Interviewer: What is the target, and where is its site?

Designer: It is a bacterial winged helix-turn-helix protein, and the site is mostly helical, with adjoining loops and strands. All structures and binding effects here are computed and would need experiments to confirm them.

Interviewer: The target sequence is MNLSLITREAVLAAMAECDHVGRDRFLEIYGFERARRYVLRHDGVHYDSKAIIGVAHRYVTGHPLTAGEFSGGRRTVGRLLTRLGFDVVTDGPR

The starting antibody Fv is VH: EVQLLESGGGLVQPGGSLRLSCAASGFTFSIYAMSWVRQAPGKGLEWVSAILLLGDYIYYADSVKGRFTISRDNSKNTLYLQMNSLRAEDTAVYYCAKILNLRRGIGFWGQGTLVTVSS VL: DIVMTQSPDSLAVSLGERATINCKSSQSLFYSDHNRNLLAWYQQKPGQPPKLLIYWASKRESGVPDRFSGSGSGTDFTLTISSLQAEDVAVYYCQQSNSNTKTFGQGTKVEIK

A model of the two together, with the target as the first chain:
């Protein structure tokens, strides 16, 4: 799976979609679960980093990735988001 | 620099139709939600409609639902509002609006185009 | 729809004095997904489109003078102009972004006394 296609603009677009439809609806539409450990933080808002990357793929290729197609871990989604200039934080006991 | 240029306003009779356009430049149009907001002369602001990035989520104010259709052509960087079954109360300046961050509200507004519905 | 009600409808304030505008929503504007209140304030001068002043109830938009401040939570919000200037003569609107169907308050006209 080639996540290198994901751009900063595509991530911003996925976050904007999430903001508009709401977090739970966004996760339901695309078949993702809430992030368990690593979250994307942008403008003081926490986003489900795996879901955001999966949907960002739609803004580059026209097709979102499913939750089963890739890992949401630190070395995959976390490193990608950090390389794109985003804050990825550890969401503690919540 | 961001520009939003509305056009297509004018005088129309009740029951008539009009199509507004908003030409966008200076930003990547396809990754921003867009909206129409109107203001009747001497009155307050009224949100009309919004359309998400790829056109798959569309919302209308109750006052225009069923009569107005928002759409976008991302290949032409253009937002549209098709207005059918126009009424006198639709008389307003119509602003094109860029929704940069849905958590903030409306960050950039066009100059507006006047629609007058009168016999 | 979330109904937004501003008070007063108009306000006359002497130069250098404090102007206070209230906005009340029919439902809470606290958005738990973002842990903040999704309330914005706009300024509209005659013949111009509106301009965003305050977002998230209390954050000033870039380039907005410090004399503008927003406060409140839930259903009750306030815009304060700490020292009114001549260029602040305008109509001010609150707007909620908590719902997919956005709504504005009716506006508050601020004039110099």
């Amino acid at each position: 799976m080639n996540l290198s296609l994901i751009t900063r603009e595509a991530v911003l677009a996925a976050m904007a979609e999430c903001d508009h439809v709401g977090r739970d609806r966004f996760l339901e539409i695309y078949g993702f679960e809430r992030a368990r450990r690593y979250v994307l933080r942008h403008d003081g808002v926490h986003y489900d980093s795996k879901a955001i990357i999966g949907v960002a793929h739609r803004y580059v290729t026209g097709h979102p990735l499913t939750a089963g197609e890739f890992s949401g871990g630190r070395r995959t989604v976390g490193r990608l988001l950090t390389r794109l200039g985003f804050d990825v934080v550890t969401d503690g006991p919540r | 620099e961001v520009q939003l240029l509305e056009s297509g306003g004018g005088l129309v009779q009740p029951g008539g139709s009009l199509r507004l356009s908003c030409a966008a430049s200076g930003f990547t149009f396809s990754i921003y939600a867009m909206s129409w907001v109107r203001q009747a002369p001497g009155k307050g602001l009224e949100w009309v409609s919004a359309i998400l990035l790829l056109g798959d989520y569309i919302y209308y104010a109750d006052s225009v639902k069923g009569r107005f259709t928002i759409s976008r052509d991302n290949s032409k960087n253009t937002l549209y509002l098709q207005m059918n079954s126009l009424r006198a109360e639709d008389t307003a300046v119509y602003y094109c609006a860029k929704i940069l961050n849905l958590r903030r509200g409306i960050g950039f507004w066009g100059q507006g185009t006047l629609v007058t519905v009168s016999s | 729809d979330i109904v937004m009600t501003q008070s007063p409808d108009s306000l006359a304030v002497s130069l250098g004095e404090r102007a206070t505008i209230n906005c009340k929503s029919s439902q809470s504007l606290f958005y738990s997904d973002h842990n903040r209140n999704l309330l914005a304030w706009y300024q509209q001068k005659p013949g111009q489109p509106p301009k965003l002043l305050i977002y998230w109830a209390s954050k000033r938009e870039s380039g907005v003078p410090d004399r503008f401040s927003g406060s409140g939570s839930g259903t009750d919000f306030t815009l304060t102009i700490s020292s009114l200037q001549a260029e602040d003569v305008a109509v001010y609107y609150c707007q909620q972004s908590n719902s997919n169907t956005k709504t504005f308050g009716q506006g508050t006209k601020v004039e110099i006394k």

Numbering runs sequentially along each chain. HC and LC mark the antibody's heavy and light chains; unmarked residues are the target's. What does HC Ile31Val/Leu53Lys/Leu102Val do?

Designer: Predicted binding is essentially unchanged. These positions, one in each heavy-chain CDR, keep their partners: HC Val31 touches Glu9, HC Lys53 touches Ala13 and Tyr59, and HC Val102 touches His20.

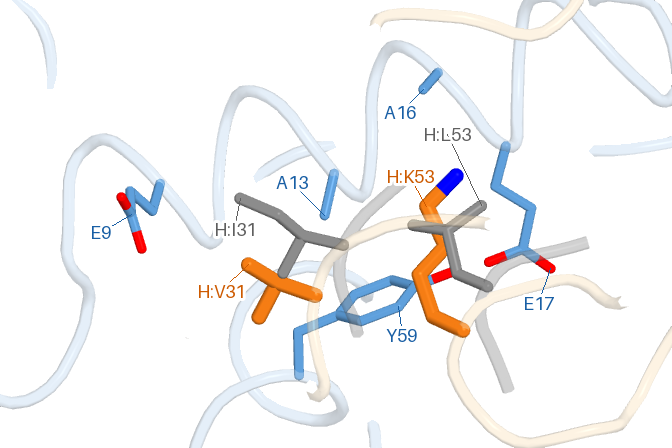
HC Leu53Lys/Ile31Val near target Glu9, Ala13 and Tyr59, with old side chains gray, new ones orange and target residues blue. Only one of the repeated predictions is pictured each time, with dashes for its possible hydrogen bonds; some don't hold up in repeat predictions, and the text doesn't count them.

Interviewer: And HC Tyr57Asp, in CDR-H2?

Designer: Predicted affinity falls sharply. The tyrosine lies against Glu17 and Val21, while the mutant has no reliable pose. Replacing a ring with a negative charge beside Glu17 is a plausible cause.

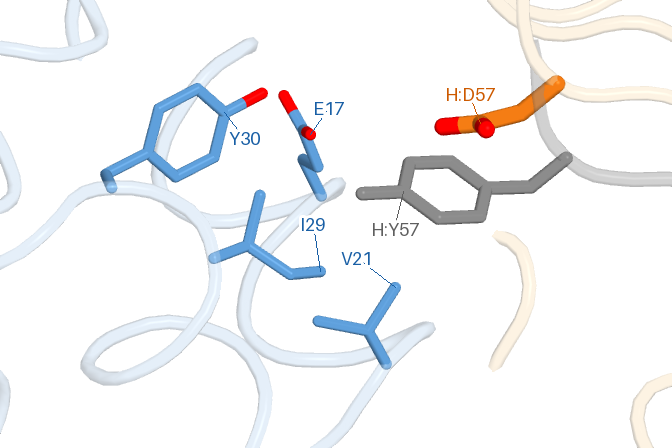
HC Tyr57Asp with target Glu17 and Val21.

Interviewer: What about HC Leu52Gln, in the same loop?

Designer: It ranks far worse. Leucine rests on His20, but with glutamine the complex cannot be placed confidently. This spot may need a nonpolar side chain.

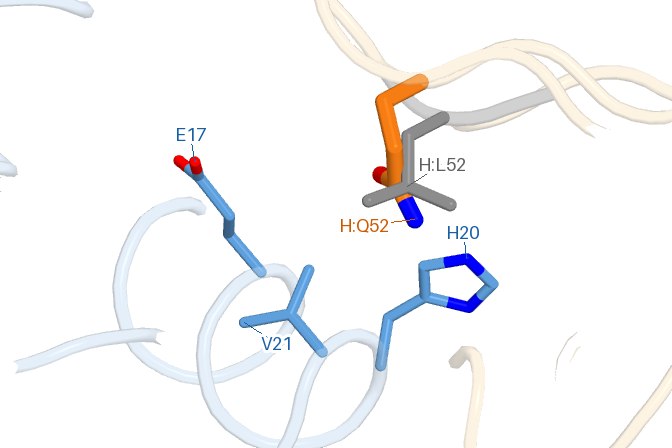
HC Leu52Gln with target Glu17, His20 and Val21.

Interviewer: And HC Leu52Phe?

Designer: It is predicted to bind much more tightly and becomes the baseline. The ring reaches Ala16 and Glu17 as well as His20, probably covering the helix more fully. HC Arg103 also gains contact with His20.

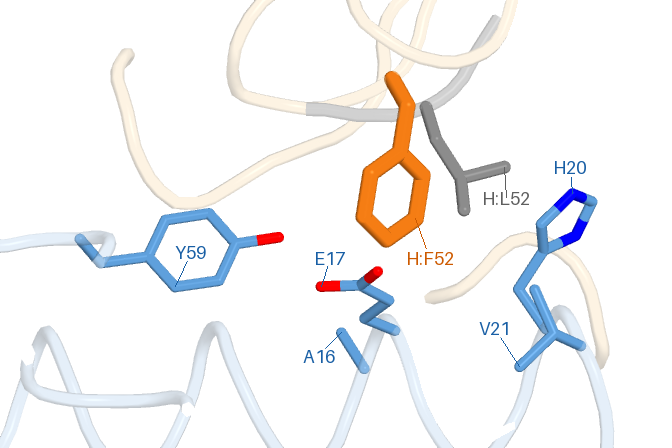
HC Leu52Phe with target Ala16, Glu17 and His20.

Interviewer: How does HC Ile31Leu fare in CDR-H1?

Designer: It ranks better and is carried forward. Both isomers touch Glu9, while HC Phe52 loses contact with His20, so the contacts don't explain the gain.

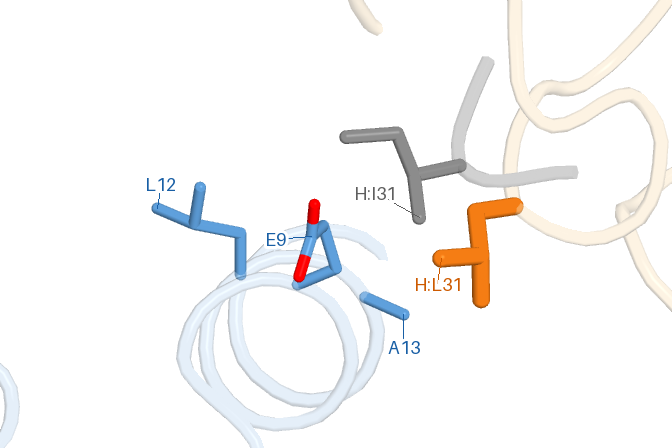
HC Ile31Leu with target Glu9, Leu12 and Ala13.

Interviewer: What of LC Lys59Arg, in CDR-L2?

Designer: Predicted affinity holds level, so the baseline stays. Arginine forms a salt bridge with Asp43 where lysine has no lasting contact, but perhaps water competes for that pairing.

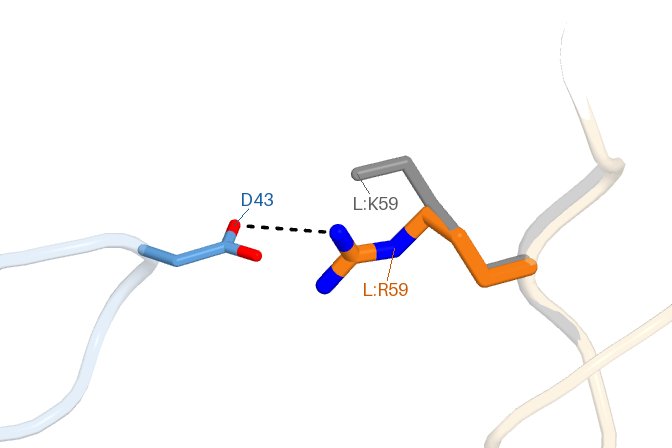
LC Lys59Arg with target Asp43.

Interviewer: The next step is HC Leu53Arg/Leu54Val/Asp56Glu.

Designer: Predicted binding is weaker. HC Arg53 keeps leucine's partners, and HC Glu56 still pairs with Arg58 while sitting near the like-charged Glu17. HC Val54 loses Tyr59 and only grazes Arg58, which may matter, though no mutation is isolated.

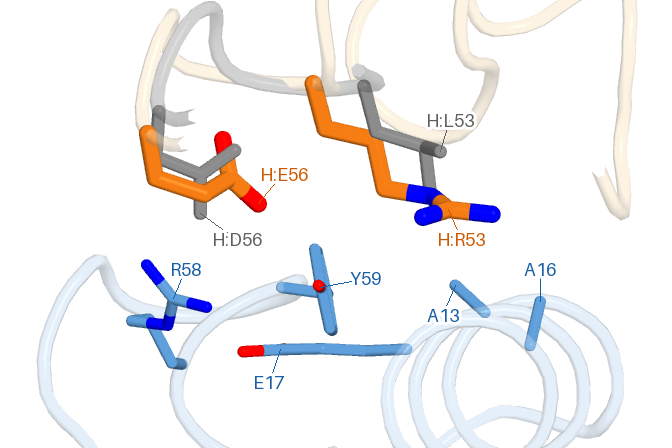
HC Leu53Arg/Asp56Glu with target Ala13, Glu17, Arg58 and Tyr59.

Interviewer: And HC Leu53Val alone?

Designer: It comes out behind in the prediction. The shorter side chain keeps Tyr59 but leaves Ala13, and HC Arg103 loses His20. New CDR-H1 hydrogen bonds to Glu9 apparently don't compensate.

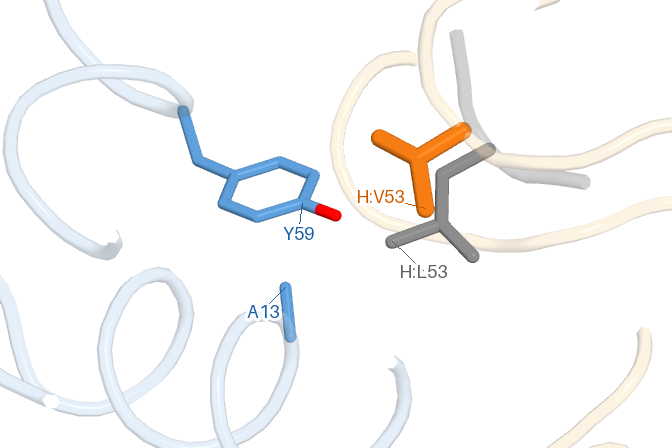
HC Leu53Val with target Ala13 and Tyr59.

Interviewer: What happens with LC His34Trp, in CDR-L1?

Designer: Predicted affinity drops steeply. Tryptophan still touches Asp19 and Val45 but lacks histidine's hydrogen bond to Asp19, and LC Asp33 loses its bond to the Arg23 backbone. The bulkier ring may displace the loop.

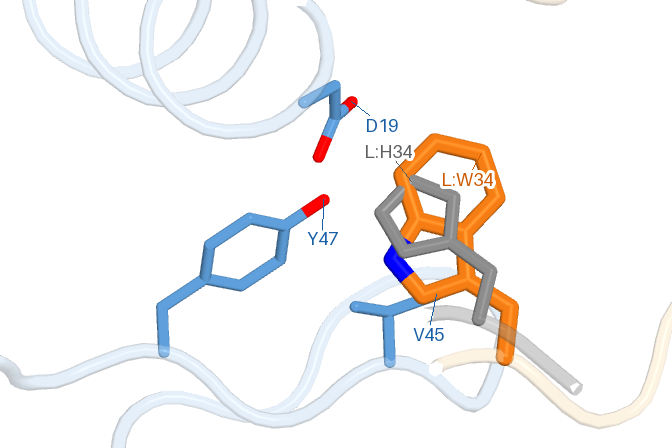
LC His34Trp with target Asp19, Val45 and Tyr47.

Interviewer: How about HC Leu53Phe?

Designer: It ranks worse. The ring touches Ala13 and Tyr59 as leucine does, but HC Phe52 shifts from Ala16 toward His20, and HC Tyr57 loses His20. The contacts offer no clear cause.

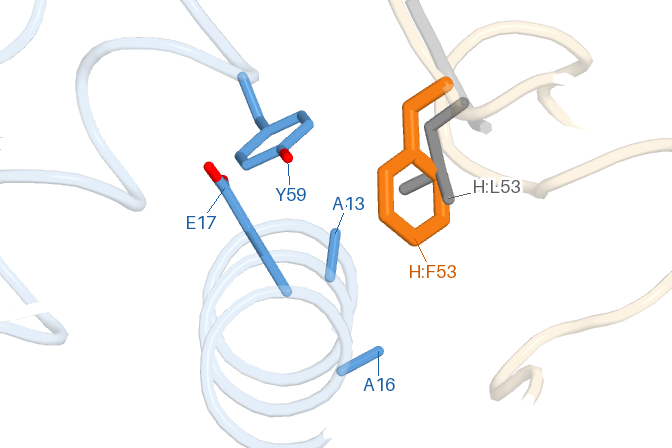
HC Leu53Phe with target Ala13 and Tyr59.

Interviewer: And HC Leu53Phe/Asn101Lys with LC His34Trp?

Designer: That is predicted to bind far more weakly. HC Phe53 spreads onto Ala16 and Glu17, but HC Lys101, now against Ala16, and LC Trp34 both forfeit hydrogen bonds to Asp19. Two of these mutations already rank worse alone, so lysine's share is unknown.

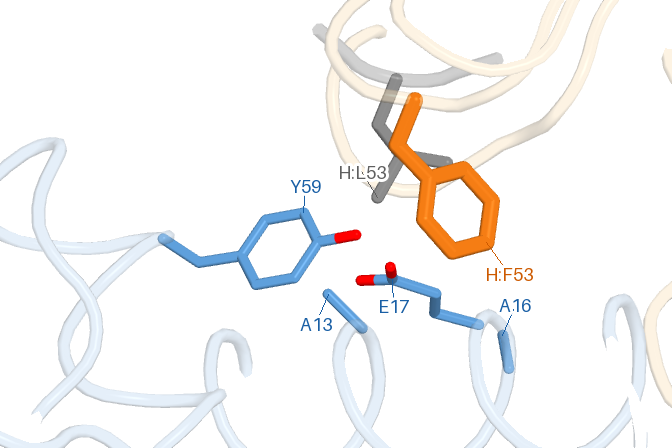
HC Leu53Phe with target Ala13, Ala16, Glu17 and Tyr59.

Interviewer: What does HC Phe52Pro do?

Designer: Predicted binding weakens. Proline gives up Ala16 and Glu17 and only brushes His20, while HC Tyr59 loses its hydrogen bond to His20. It probably covers too little of the helix.

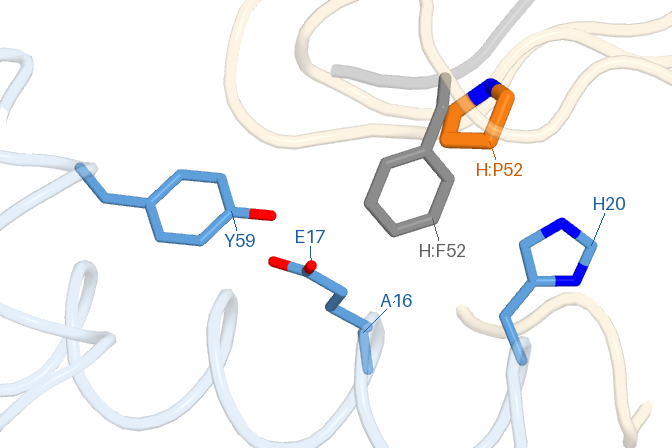
HC Phe52Pro with target Ala16, Glu17 and His20.

Interviewer: Next is HC Leu53Pro/Leu54Phe with LC Lys59Arg.

Designer: This comes out ahead in the prediction, and all three mutations join the baseline. HC Pro53 leaves Ala13 but keeps Tyr59, HC Phe54 takes over leucine's contacts with Arg58 and Tyr59, and LC Arg59 just reaches Asp43. HC Leu31 gains Tyr59, and HC Tyr32 bonds to Glu9. Proline may stiffen the loop, but the credit belongs to the combination.

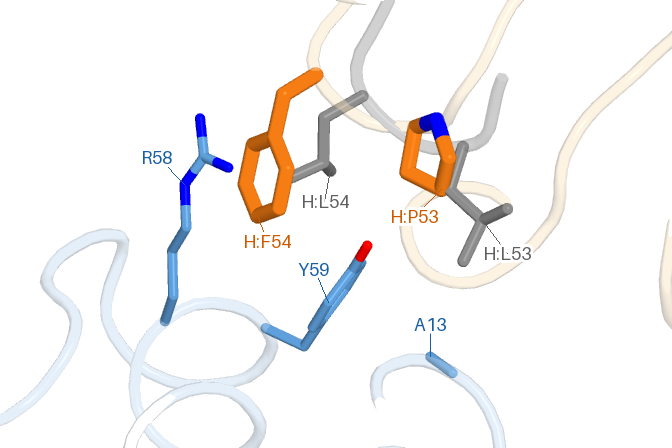
HC Leu54Phe/Leu53Pro with target Ala13, Arg58 and Tyr59.

Interviewer: And HC Leu102Phe, in CDR-H3?

Designer: It ranks about the same and isn't kept. The ring settles on His20, which leucine now scarcely reaches, but HC Phe52 and HC Tyr57 lose interactions with Glu17, possibly offsetting that.

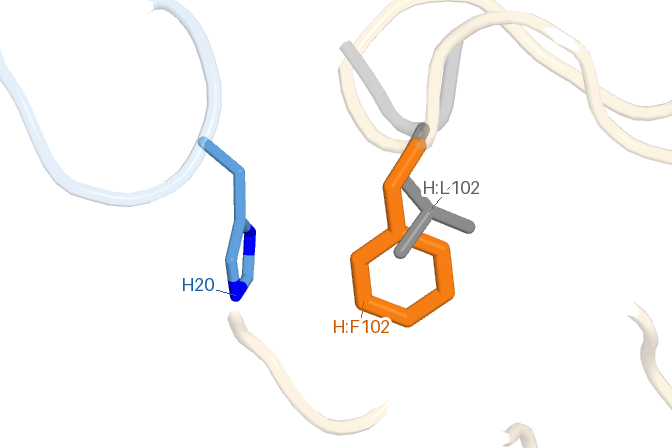
HC Leu102Phe with target His20.

Interviewer: What about HC Asp56Asn/Tyr57Thr with LC Asp33Gln?

Designer: Predicted affinity falls. HC Asn56 removes the repulsion with Glu17 but also the salt bridge to Arg58, and HC Thr57 loses Glu17 and Val21. LC Gln33 keeps the Arg23 backbone bond and adds packing on Gly22 and Arg23, so the heavy-chain losses seem likelier causes.

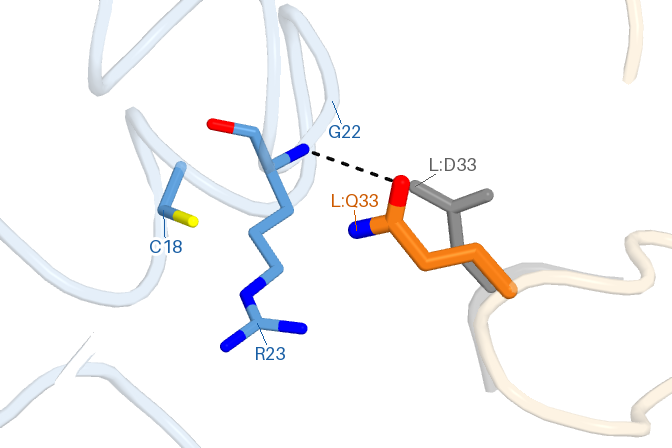
LC Asp33Gln with target Gly22 and Arg23.

Interviewer: And HC Leu31Trp/Tyr32Phe with LC Tyr31Leu?

Designer: Predicted binding is much weaker. HC Trp31 keeps leucine's partners and adds a bond to the Tyr59 backbone. However, replacing the tyrosines removes hydrogen bonds to Glu9 and the Asp19 backbone, and LC Asp33 and LC His34 lose theirs too. That polar network probably matters, though the mutations can't be separated.

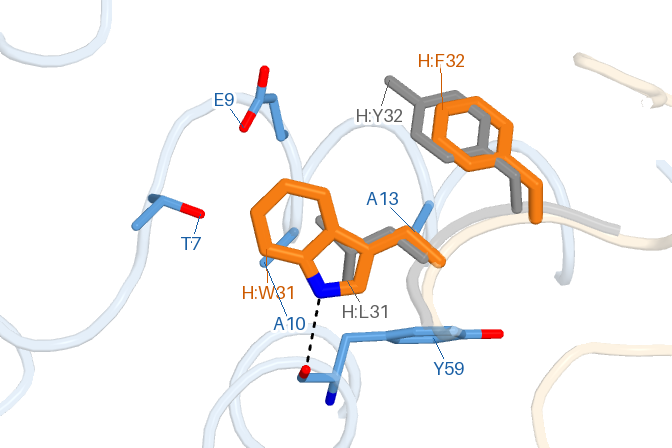
HC Leu31Trp/Tyr32Phe with target Glu9 and Tyr59.

Interviewer: How does HC Phe54Leu/Leu102Phe with LC His34Asn compare?

Designer: The prediction is roughly even, leaving the baseline in place. HC Leu54 still covers Arg58 and Tyr59, and HC Phe102 meets His20. LC Asn34 keeps Val45 but loses Asp19, suggesting that histidine's hydrogen bond is dispensable in this setting.

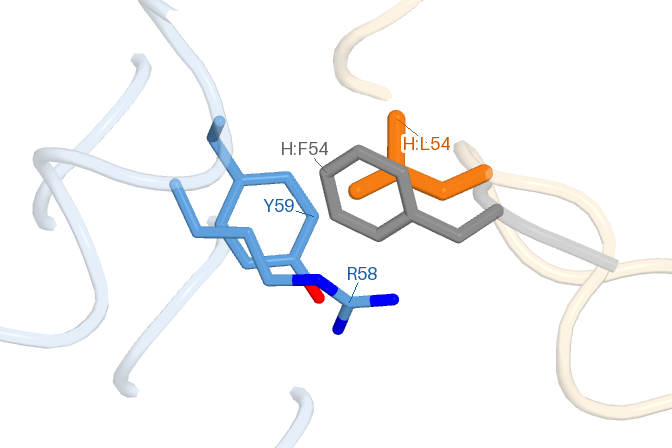
HC Phe54Leu with target Arg58 and Tyr59.

Interviewer: And HC Tyr32His/Phe54Ser/Tyr59Ser?

Designer: It is predicted to bind more weakly. HC His32 loses the hydrogen bond to Glu9, HC Ser54 leaves the target's Tyr59 and hardly reaches Arg58, and HC Ser59 abandons His20. These smaller side chains probably fall short, in unknown shares.

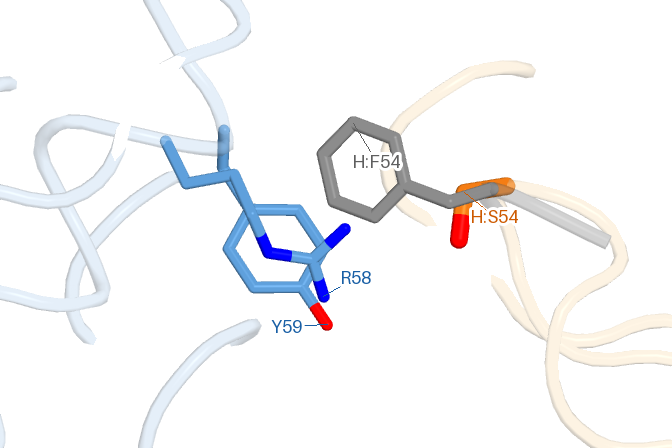
HC Phe54Ser with target Arg58 and Tyr59.

Interviewer: Which design is best overall?

Designer: The one carrying HC Ile31Leu/Leu52Phe/Leu53Pro/Leu54Phe and LC Lys59Arg. It ranks far better than the start, with a confidently modelled interface.

Its sequence is VH: EVQLLESGGGLVQPGGSLRLSCAASGFTFSLYAMSWVRQAPGKGLEWVSAIFPFGDYIYYADSVKGRFTISRDNSKNTLYLQMNSLRAEDTAVYYCAKILNLRRGIGFWGQGTLVTVSS VL: DIVMTQSPDSLAVSLGERATINCKSSQSLFYSDHNRNLLAWYQQKPGQPPKLLIYWASRRESGVPDRFSGSGSGTDFTLTISSLQAEDVAVYYCQQSNSNTKTFGQGTKVEIK

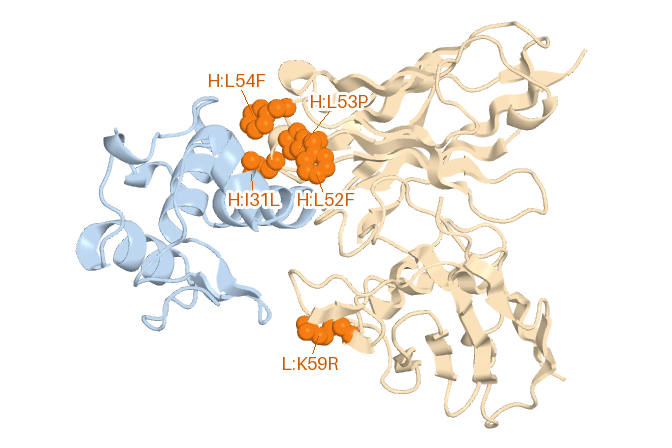
The final complex, with the target pale blue, the binder pale orange and the changed side chains as orange spheres.

Interviewer: So what does this target want from a binder?

Designer: The predictions favor nonpolar coverage by the heavy chain: phenylalanine at HC 52 against Glu17 and His20, leucine at HC 31 by Glu9, and phenylalanine or leucine at HC 54 over Arg58 and Tyr59. Proline at HC 53 is favored in the combination tried.

They also favor keeping HC Tyr57 on Glu17 and Val21 and, on evidence from combined mutations, the surrounding polar contacts: HC Asp56 to Arg58, HC Tyr32 to Glu9, HC Tyr59 to His20, and HC Asn101 and LC Tyr31 to Asp19. Extra contact from HC 102 or LC 59 alone brings little. They disfavor glutamine or proline at HC 52, valine or phenylalanine at HC 53, aspartate at HC 57 and tryptophan at LC 34.